Mutational analysis of a nanobody designed against a MerR regulator

The surface covered by the binder lay on a DNA-binding transcriptional regulator of the MerR family. It was formed from helices and neighbouring loops, where leucines, a proline and a tyrosine offered nonpolar surface among acidic and basic side chains.

Target sequence: MRIGELATRTGASVRSIRYYESQGLLEANRTSSGQRVFDARAVERVALIRRLLDAGLGSRAILDVLPCLTDPTLRTPYLARRLGEERARILAEADQLTRTAAALERVIVDLAAVPEKIPSDRQGIEP

The binder was a nanobody (VHH) of 113 residues, with three variable loops, CDR1 to CDR3, supported by a framework.

Starting sequence: EVQLVESGGGVVQPGGSLRLSCVASRIRNGLRAQAWYRQTPGNQRDWLATIFSRGDTGYADSVKGRFTVSRDNAKNTVYLQMNSLRPEDTALYYCRDALFNYWGQGTLVTVSS

Folding the sequences together gives this model.
């Protein structure tokens, strides 16, 4: 199928499908005119790639786990460990963002505790 | 498209060793998940070992401790070192690129006296 049909069937944009190919997540054959052609398995592959991206995995992590997710014979302790590593990375980033937000809150509180300097509006300013 | 060519099969006595090679050509993104299987007549292909892009490996219980999978990324080659071979290891051995499901043509290993 051509890239437009693949996009329609998967709900992915053409730009996203080109991106997946450029990252090595998806393969296309070429016609004699150089246009991309995908086999029927590409529909499931794109759907899986999108799900993994939505779960926060980067392209390298997706390349690591795709074979295990598409073939039960490769679902070894490696799959669980690799996905666990990605989850731990995400949790550590969330924790860091939480600490960063708390640090900013302290700055906000400290600024709110500084009294505004009262202007000397009781003294005239000569023209 | 990716082509996989196995080599290194042959006839060996029980207890012997062989090293199989699988050379990948036209591979776009390097070796990502490469696996070895074997098949005896009338049976399905049995998974033996996998090496992943980060170097992690997995083995079937029947070969764990005797077989070692490794790779040379510069040569796009995956190896299967087979030690302590037994007559039941006699089979046609295949390599597979599991990312896009490409298979080689196989190399025959015969273990007999």
């Amino acid at each position: 199928m051509r890239i437009g049909e693949l996009a329609t069937r998967t709900g992915a944009s053409v730009r996203s499908i080109r991106y997946y190919e450029s990252q090595g997540l998806l393969e296309a054959n070429r016609t004699s005119s150089g246009q991309r052609v995908f086999d029927a398995r590409a529909v499931e592959r794109v759907a899986l790639i999108r799900r993994l991206l939505d779960a926060g995995l980067g392209s390298r992590a997706i390349l690591d786990v795709l074979p295990c997710l598409t073939d039960p014979t490769l679902r070894t302790p490696y799959l669980a460990r690799r996905l666990g590593e990605e989850r731990a990375r995400i949790l550590a980033e969330a924790d860091q963002l939480t600490r960063t937000a708390a640090a900013l809150e302290r700055v906000i509180v400290d600024l709110a505790a500084v009294p505004e300097k009262i202007p000397s509006d009781r003294q005239g300013i000569e023209p | 498209e990716v082509q996989l060519v196995e080599s290194g099969g042959g006839v060996v006595q029980p207890g012997g060793s062989l090293r199989l090679s699988c050379v990948a050509s036209r591979i776009r993104n390097g070796l990502r998940a490469q696996a070895w299987y074997r098949q005896t007549p009338g049976n399905q292909r049995d998974w033996l070992a996998t090496i992943f892009s980060r170097g992690d490996t997995g083995y079937a219980d029947s070969v764990k401790g005797r077989f070692t999978v490794s790779r040379d990324n510069a040569k796009n080659t995956v190896y299967l070192q087979m030690n302590s071979l037994r007559p039941e290891d006699t089979a046609l051995y295949y390599c597979r690129d599991a990312l896009f499901n490409y298979w080689g043509q196989g190399t025959l290993v015969t273990v007999s006296s």

Residues were numbered sequentially along each chain, not by an antibody scheme. Nothing was measured experimentally; all structures and binding effects were computed predictions. Each mutant was made from, and compared with, the best design so far, termed the current lead.

(1) A33P+S53T: binding was predicted to improve over the starting design. In CDR1, Ala33 had rested on target Pro67, whereas the proline lay against target Leu63. In CDR2, Thr53 kept the serine's hydrogen bond to target Asp64, added another through its own backbone, and packed against both Leu63 and Asp64. Binder Arg32 meanwhile left Leu63 for a salt bridge with target Glu27. The ring and the extra methyl group may have fitted this helix more closely, although their effects were not separated. Both mutations were carried forward.

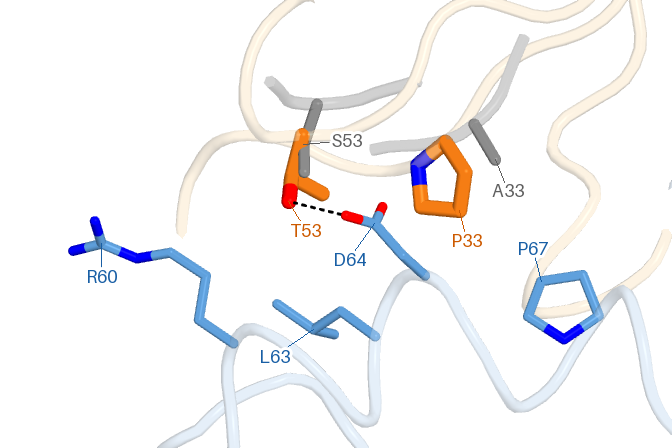
A33P+S53T beside target Arg60, Leu63, Asp64 and Pro67, with old side chains in gray, new ones in orange and target residues in blue. The close-ups each come from a single predicted structure, whose polar contacts are dashed; the description keeps to bonds found in a majority of the models.

(2) The binder with Y102K was expected to bind about as avidly as the current lead. Tyr102 in CDR3 had lain against target Glu27 and hydrogen-bonded to it, while the lysine found no lasting partner despite its complementary charge. The tyrosine's contacts therefore seemed dispensable, but the mutation was not kept.

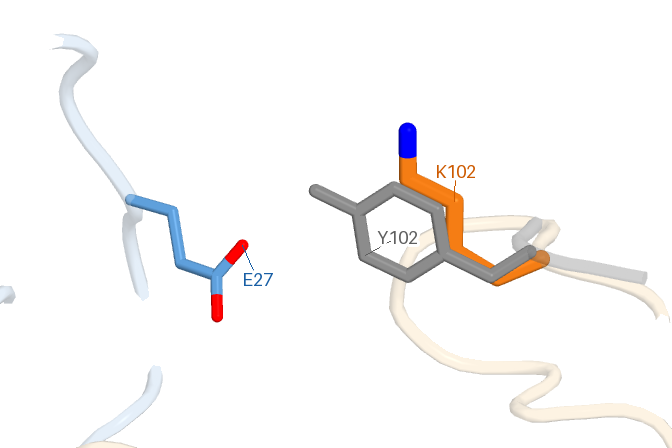
Y102K shown with target Glu27.

(3) In summary, T50P+D56Y was a neutral change in predicted binding. Position 50 in CDR2 only grazed the target with either side chain. In the same loop, Tyr56 preserved the aspartate's packing against target Tyr78 but gave up its salt bridge with target Arg81, and framework Trp47 lost contact with target Leu74. These losses carried no evident net cost, and the current lead stood.

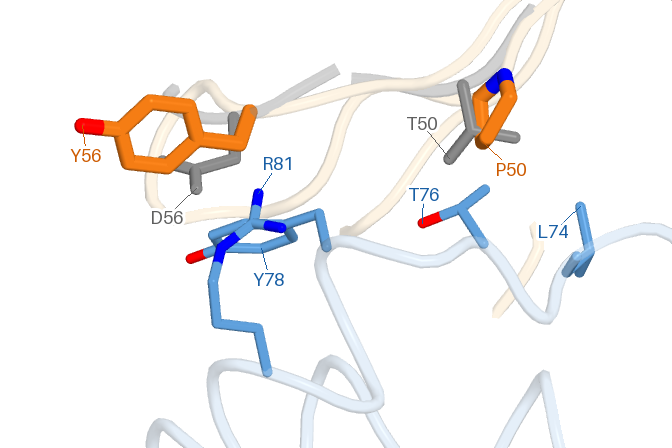
T50P+D56Y with target Leu74, Thr76, Tyr78 and Arg81.

(4) The F100E mutant brought no gain and no loss in computed binding. Phe100 in CDR3 had covered the target loop from Leu25 to Glu27, along with Arg45. The glutamate formed a salt bridge with Arg45 but also placed its negative charge near Glu27, which lost its salt bridge to binder Arg32. Attraction and repulsion may have cancelled, and phenylalanine was retained.

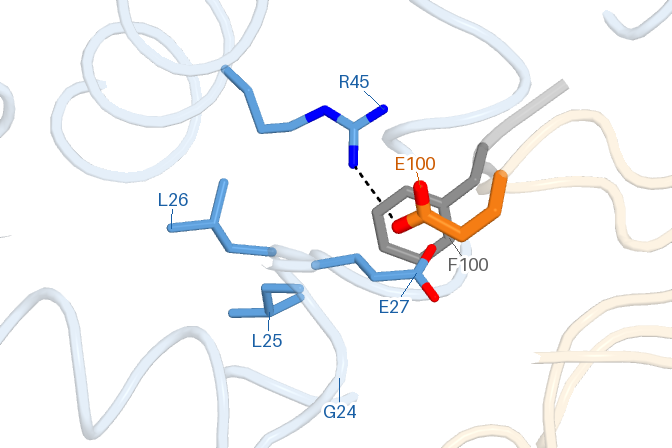
F100E with target Gly24 to Glu27 and Arg45.

(5) G58V: modelled binding improved over the current lead. Gly58 in CDR2 had made no persistent contact, whereas valine reached the ring of target Tyr78. Elsewhere, binder Tyr37 gained packing against target Thr73, and binder Phe100 drew away from target Arg45. Covering aromatic surface with a small aliphatic group plausibly helped in this background, and the mutant became the current lead.

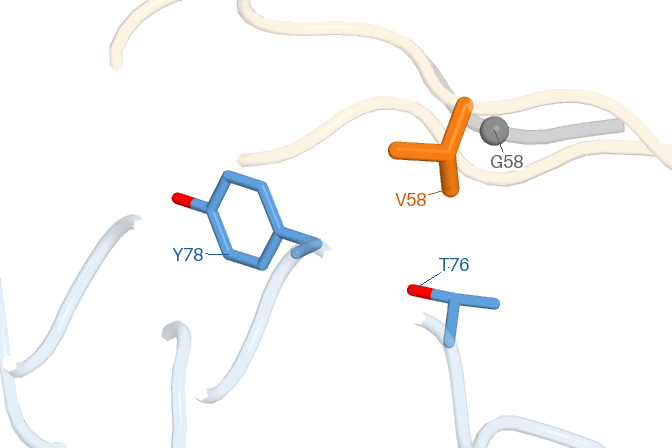
G58V with target Thr76 and Tyr78.

(6) The binder with L31P was predicted to bind about as tightly as the current lead. Leu31 in CDR1 had merely brushed target Leu63, and the proline had no stable contact. Nearby, binder Asn29 gained a hydrogen bond to the backbone of target Ser22 and packing against Gln23, while binder Trp47 left target Leu74. The mutation was set aside.

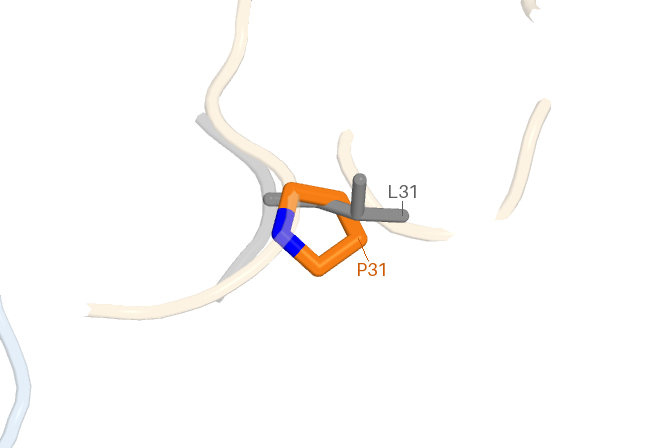
L31P, with no target residue near enough to be drawn.

(7) Overall, P33F+R96A was a large predicted setback. Pro33 had sat against target Leu63 and Pro67 in the current lead, whereas the phenylalanine lay against Pro67 and Leu74. Alanine removed the salt bridge between Arg96 of CDR3 and target Asp71. The framework also lost contacts, Tyr37 with target Thr73 and Trp47 with target Thr76. The missing charge pair, the added bulk or both could have been responsible, and neither mutation was kept.

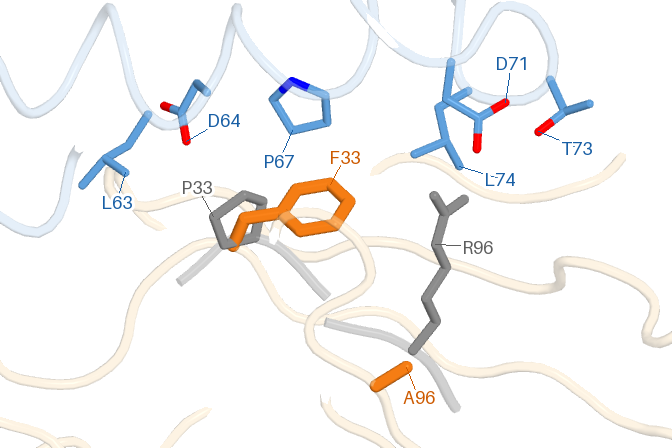
P33F+R96A with target residues including Leu63, Pro67, Asp71 and Leu74.

(8) The R28S+F52V mutant was dropped, its computed binding being weaker. Position 28 in CDR1 had no regular target partner before or after. Phe52 in CDR2 had spanned target Asp64, Cys68 and Tyr78, but the shorter valine reached only Asp64. Loss of this broad packing was the likelier cause, although F52V was not examined alone.

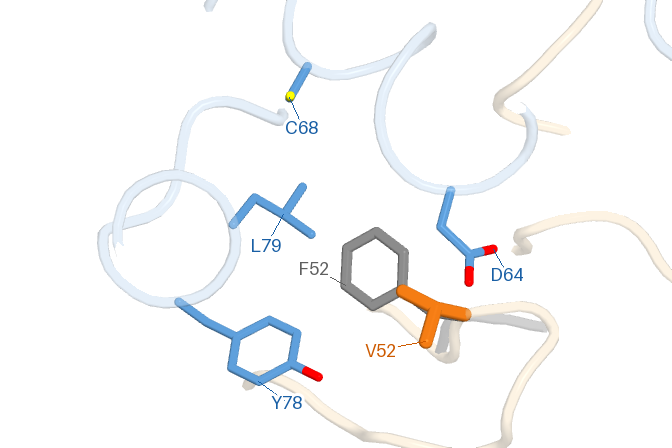
F52V with target Asp64, Cys68, Tyr78 and Leu79.

(9) L31Y: predicted binding held steady against the current lead. The leucine had made only glancing contact with target Leu63, and the tyrosine likewise skimmed Arg60 and Leu63. The position appeared too peripheral for a larger ring to matter, and leucine stayed.

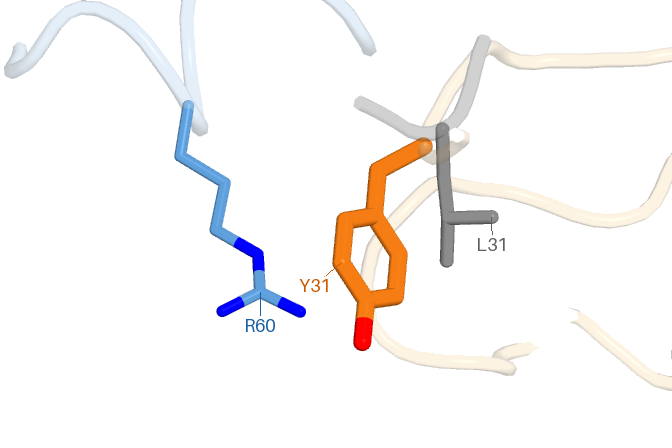
L31Y beside target Arg60.

(10) The binder with N29S+R32N+P33H was expected to bind less avidly than the current lead. Within CDR1, Ser29 gained a hydrogen bond to the backbone of target Gln23, and position 32 traded its salt bridge with target Glu27 for a hydrogen bond to the backbone of Leu63. His33 left Leu63, hydrogen-bonded to target Asp64 and packed against Asp64, Pro67 and Tyr78. Framework Tyr37 and Trp47, however, lost contact with target Thr73 and Leu74, respectively. Polar groups shed water on burial, and the new bonds may not have repaid that cost. No single mutation could be blamed, and all three were discarded.

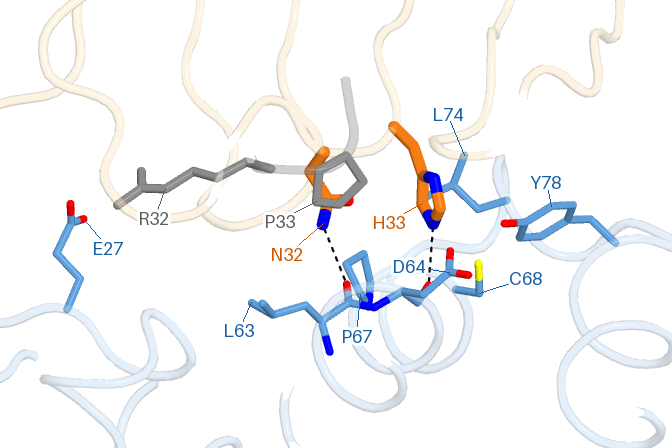
R32N+P33H with target residues including Glu27, Leu63, Asp64, Pro67 and Tyr78.

(11) Taken together, R28T+F52Y+T53S was a setback for modelled binding. Thr28, like the arginine, had no settled contact. Tyr52 kept target Asp64 and Tyr78 but exchanged Cys68 for Leu79, while Ser53 retained the hydrogen bonds to Asp64 and added one to the backbone of target Arg60. Binder Pro33, Tyr37 and Trp47 each lost some packing. The tyrosine hydroxyl or the missing threonine methyl may have shifted the fit of CDR2, and the current lead was unchanged.

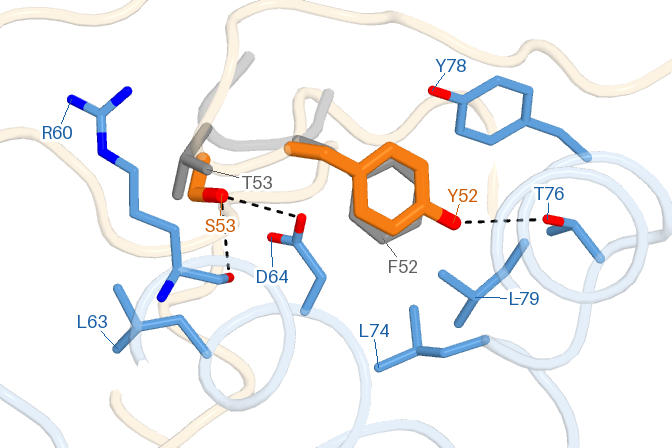
F52Y+T53S with target residues including Arg60, Asp64, Tyr78 and Leu79.

(12) The L31Y+R96E mutant was predicted to bind worse and was dropped. Tyr31 now leaned on target Arg60, but Glu96 lost the arginine's salt bridge with target Asp71 and found no replacement. Because L31Y alone had been neutral in the same background, the charge reversal was the probable cause. This agreed with mutant 7 in suggesting that Asp71 favoured a positive partner.

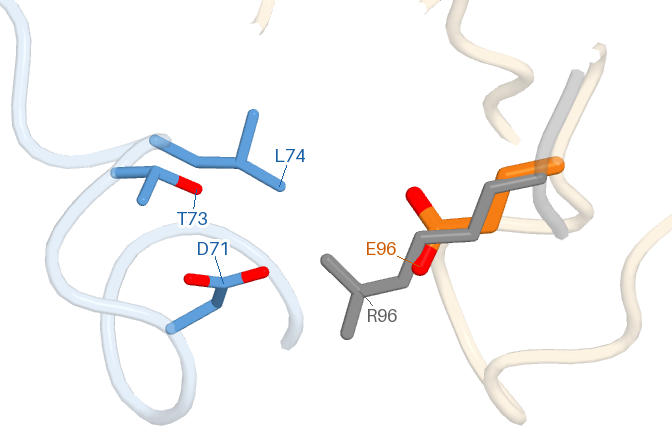
R96E with target Asp71, Thr73 and Leu74.

(13) R32H+A98L+L99I: computed binding improved over the current lead. In CDR3, Ala98 had touched only target Pro67, whereas leucine also reached Leu74. Ile99 kept the hydrogen bond from its backbone to target Arg45 and the packing against Leu66 and Pro67, and added Leu63. In CDR1, His32 replaced the salt bridge to target Glu27 with a hydrogen bond to the backbone of Gly24. Fuller coverage of the hydrophobic patch was a plausible explanation, even though binder Tyr37 lost its hold on target Thr73. All three mutations entered the current lead together.

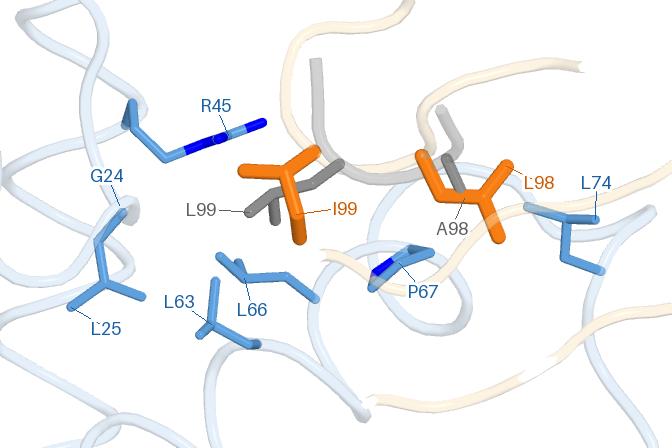
A98L+L99I with target residues including Arg45, Leu63, Leu66, Pro67 and Leu74.

(14) The binder with L31Y+H32A was expected to bind about as avidly as this new lead. Tyr31 lay against target Arg60 and Leu63, where leucine had hardly made contact, and Ala32 lost the hydrogen bond to target Gly24. Binder Arg28 gained a salt bridge with target Glu21. CDR1 seemed to have swapped one set of contacts for another of similar worth, and neither mutation was adopted.

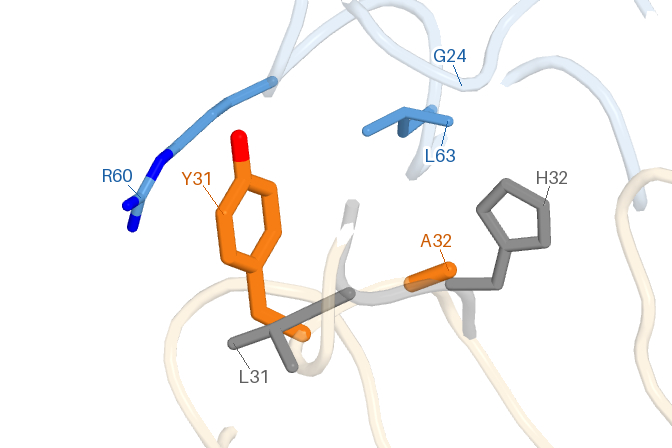
L31Y+H32A with target Gly24, Arg60 and Leu63.

(15) L31Y alone amounted to a neutral change in predicted affinity. The leucine's faint contact with target Leu63 disappeared, and the tyrosine made no consistent one of its own. As in the earlier background, this side chain appeared to contribute little, and leucine remained.

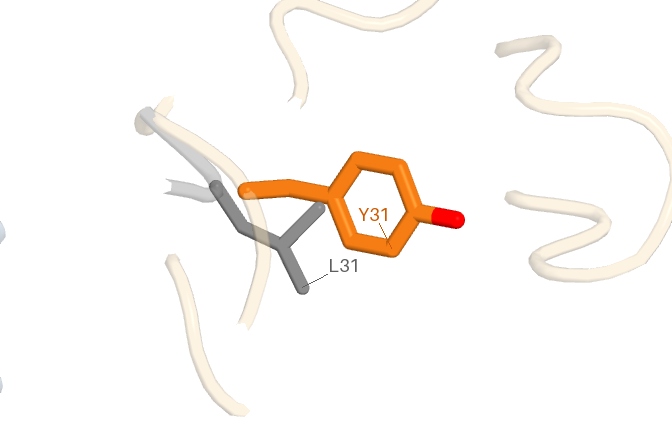
L31Y, with no target residue within drawing distance.

(16) The H32A mutant showed neither gain nor loss in modelled binding. The hydrogen bond to target Gly24 was again lost, while binder Arg28 paired with target Glu21 and binder Asn29 bonded to the backbone of target Gln23. Histidine was kept but seemed replaceable, perhaps because its neighbours could compensate.

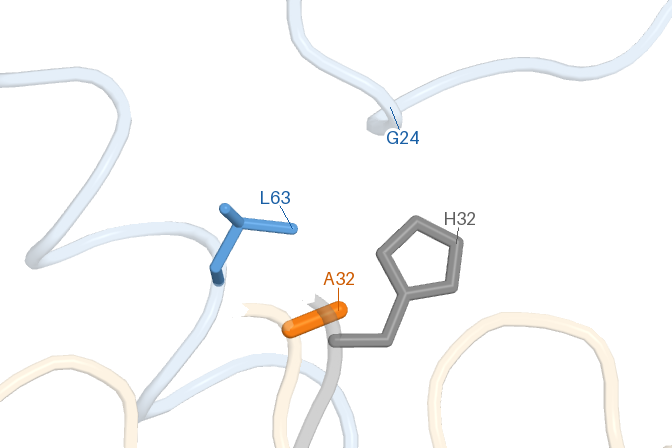
H32A with target Gly24 and Leu63.

(17) Q34R+V58A: binding was predicted to hold steady. Neither residue at position 34 in CDR1 engaged the target reliably. Ala58 gave up the valine's packing against target Tyr78 and only grazed Thr76, while binder His32 gained contact with target Leu63. Given the earlier benefit of G58V, the contacts did not readily explain this tolerance. The current lead was retained.

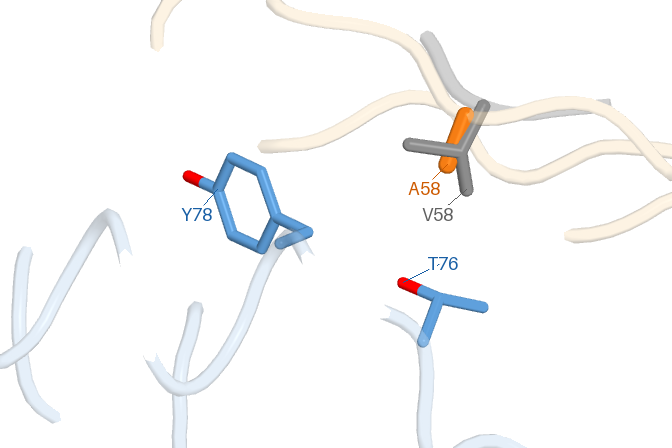
V58A with target Thr76 and Tyr78.

(18) The binder with N29M was expected to bind about as well as the current lead. Asn29 in CDR1 had scarcely reached target Ser22, and methionine found no lasting partner, while binder Thr53 lost its packing against target Leu63. A hydrophobic side chain apparently had little to cover at this edge, and it was not adopted.

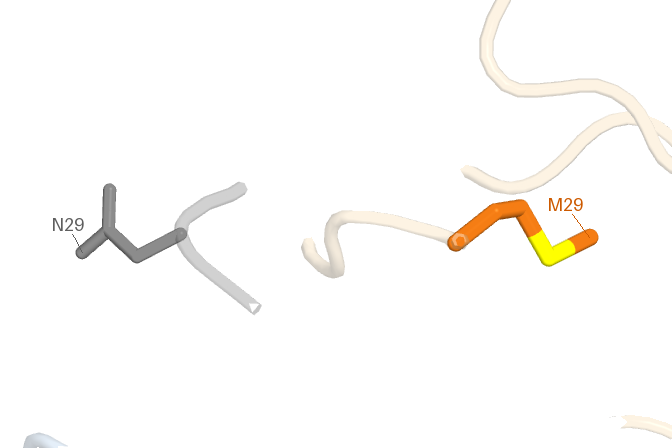
N29M, with the old binder laid onto the new pose and no target residue near enough to be drawn.

The best design overall was mutant 13, which carried R32H+A33P+S53T+G58V+A98L+L99I. It was predicted to bind far better than the starting nanobody, and its interface was modelled with confidence.

Final sequence: EVQLVESGGGVVQPGGSLRLSCVASRIRNGLHPQAWYRQTPGNQRDWLATIFTRGDTVYADSVKGRFTVSRDNAKNTVYLQMNSLRPEDTALYYCRDLIFNYWGQGTLVTVSS

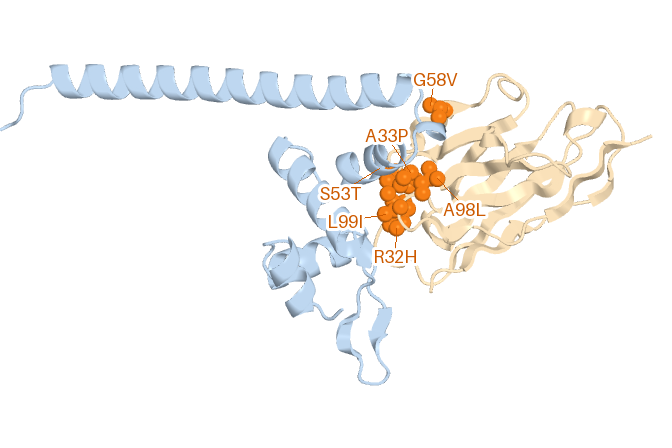
The whole final complex, with the target in pale blue, the binder in pale orange and side chains that differ from the start as orange spheres.

The predictions favoured a binder that covered target Leu63, Leu66, Pro67 and Leu74 with aliphatic side chains, supplied here by Pro33, Leu98 and Ile99. In CDR2 they favoured a small hydrogen-bonding residue, Thr53, against target Asp64, and a nonpolar ring, Phe52, spanning Asp64 and Tyr78. Binder Arg96 supplied the positive charge preferred opposite target Asp71. Most of these preferences were inferred from combined mutations. Only Val58, beside target Tyr78, brought a gain on its own, and alanine there was later tolerated alongside Q34R.

Binder positions 29, 31, 32, 100 and 102 each accepted a single substitution with little predicted effect. The changes to avoid were those found in the disfavoured mutants, chiefly removal or reversal of the charge at position 96, an aromatic ring at position 33, and valine or tyrosine in place of Phe52. Additional hydrogen bonds were not in themselves a sign of better predicted binding.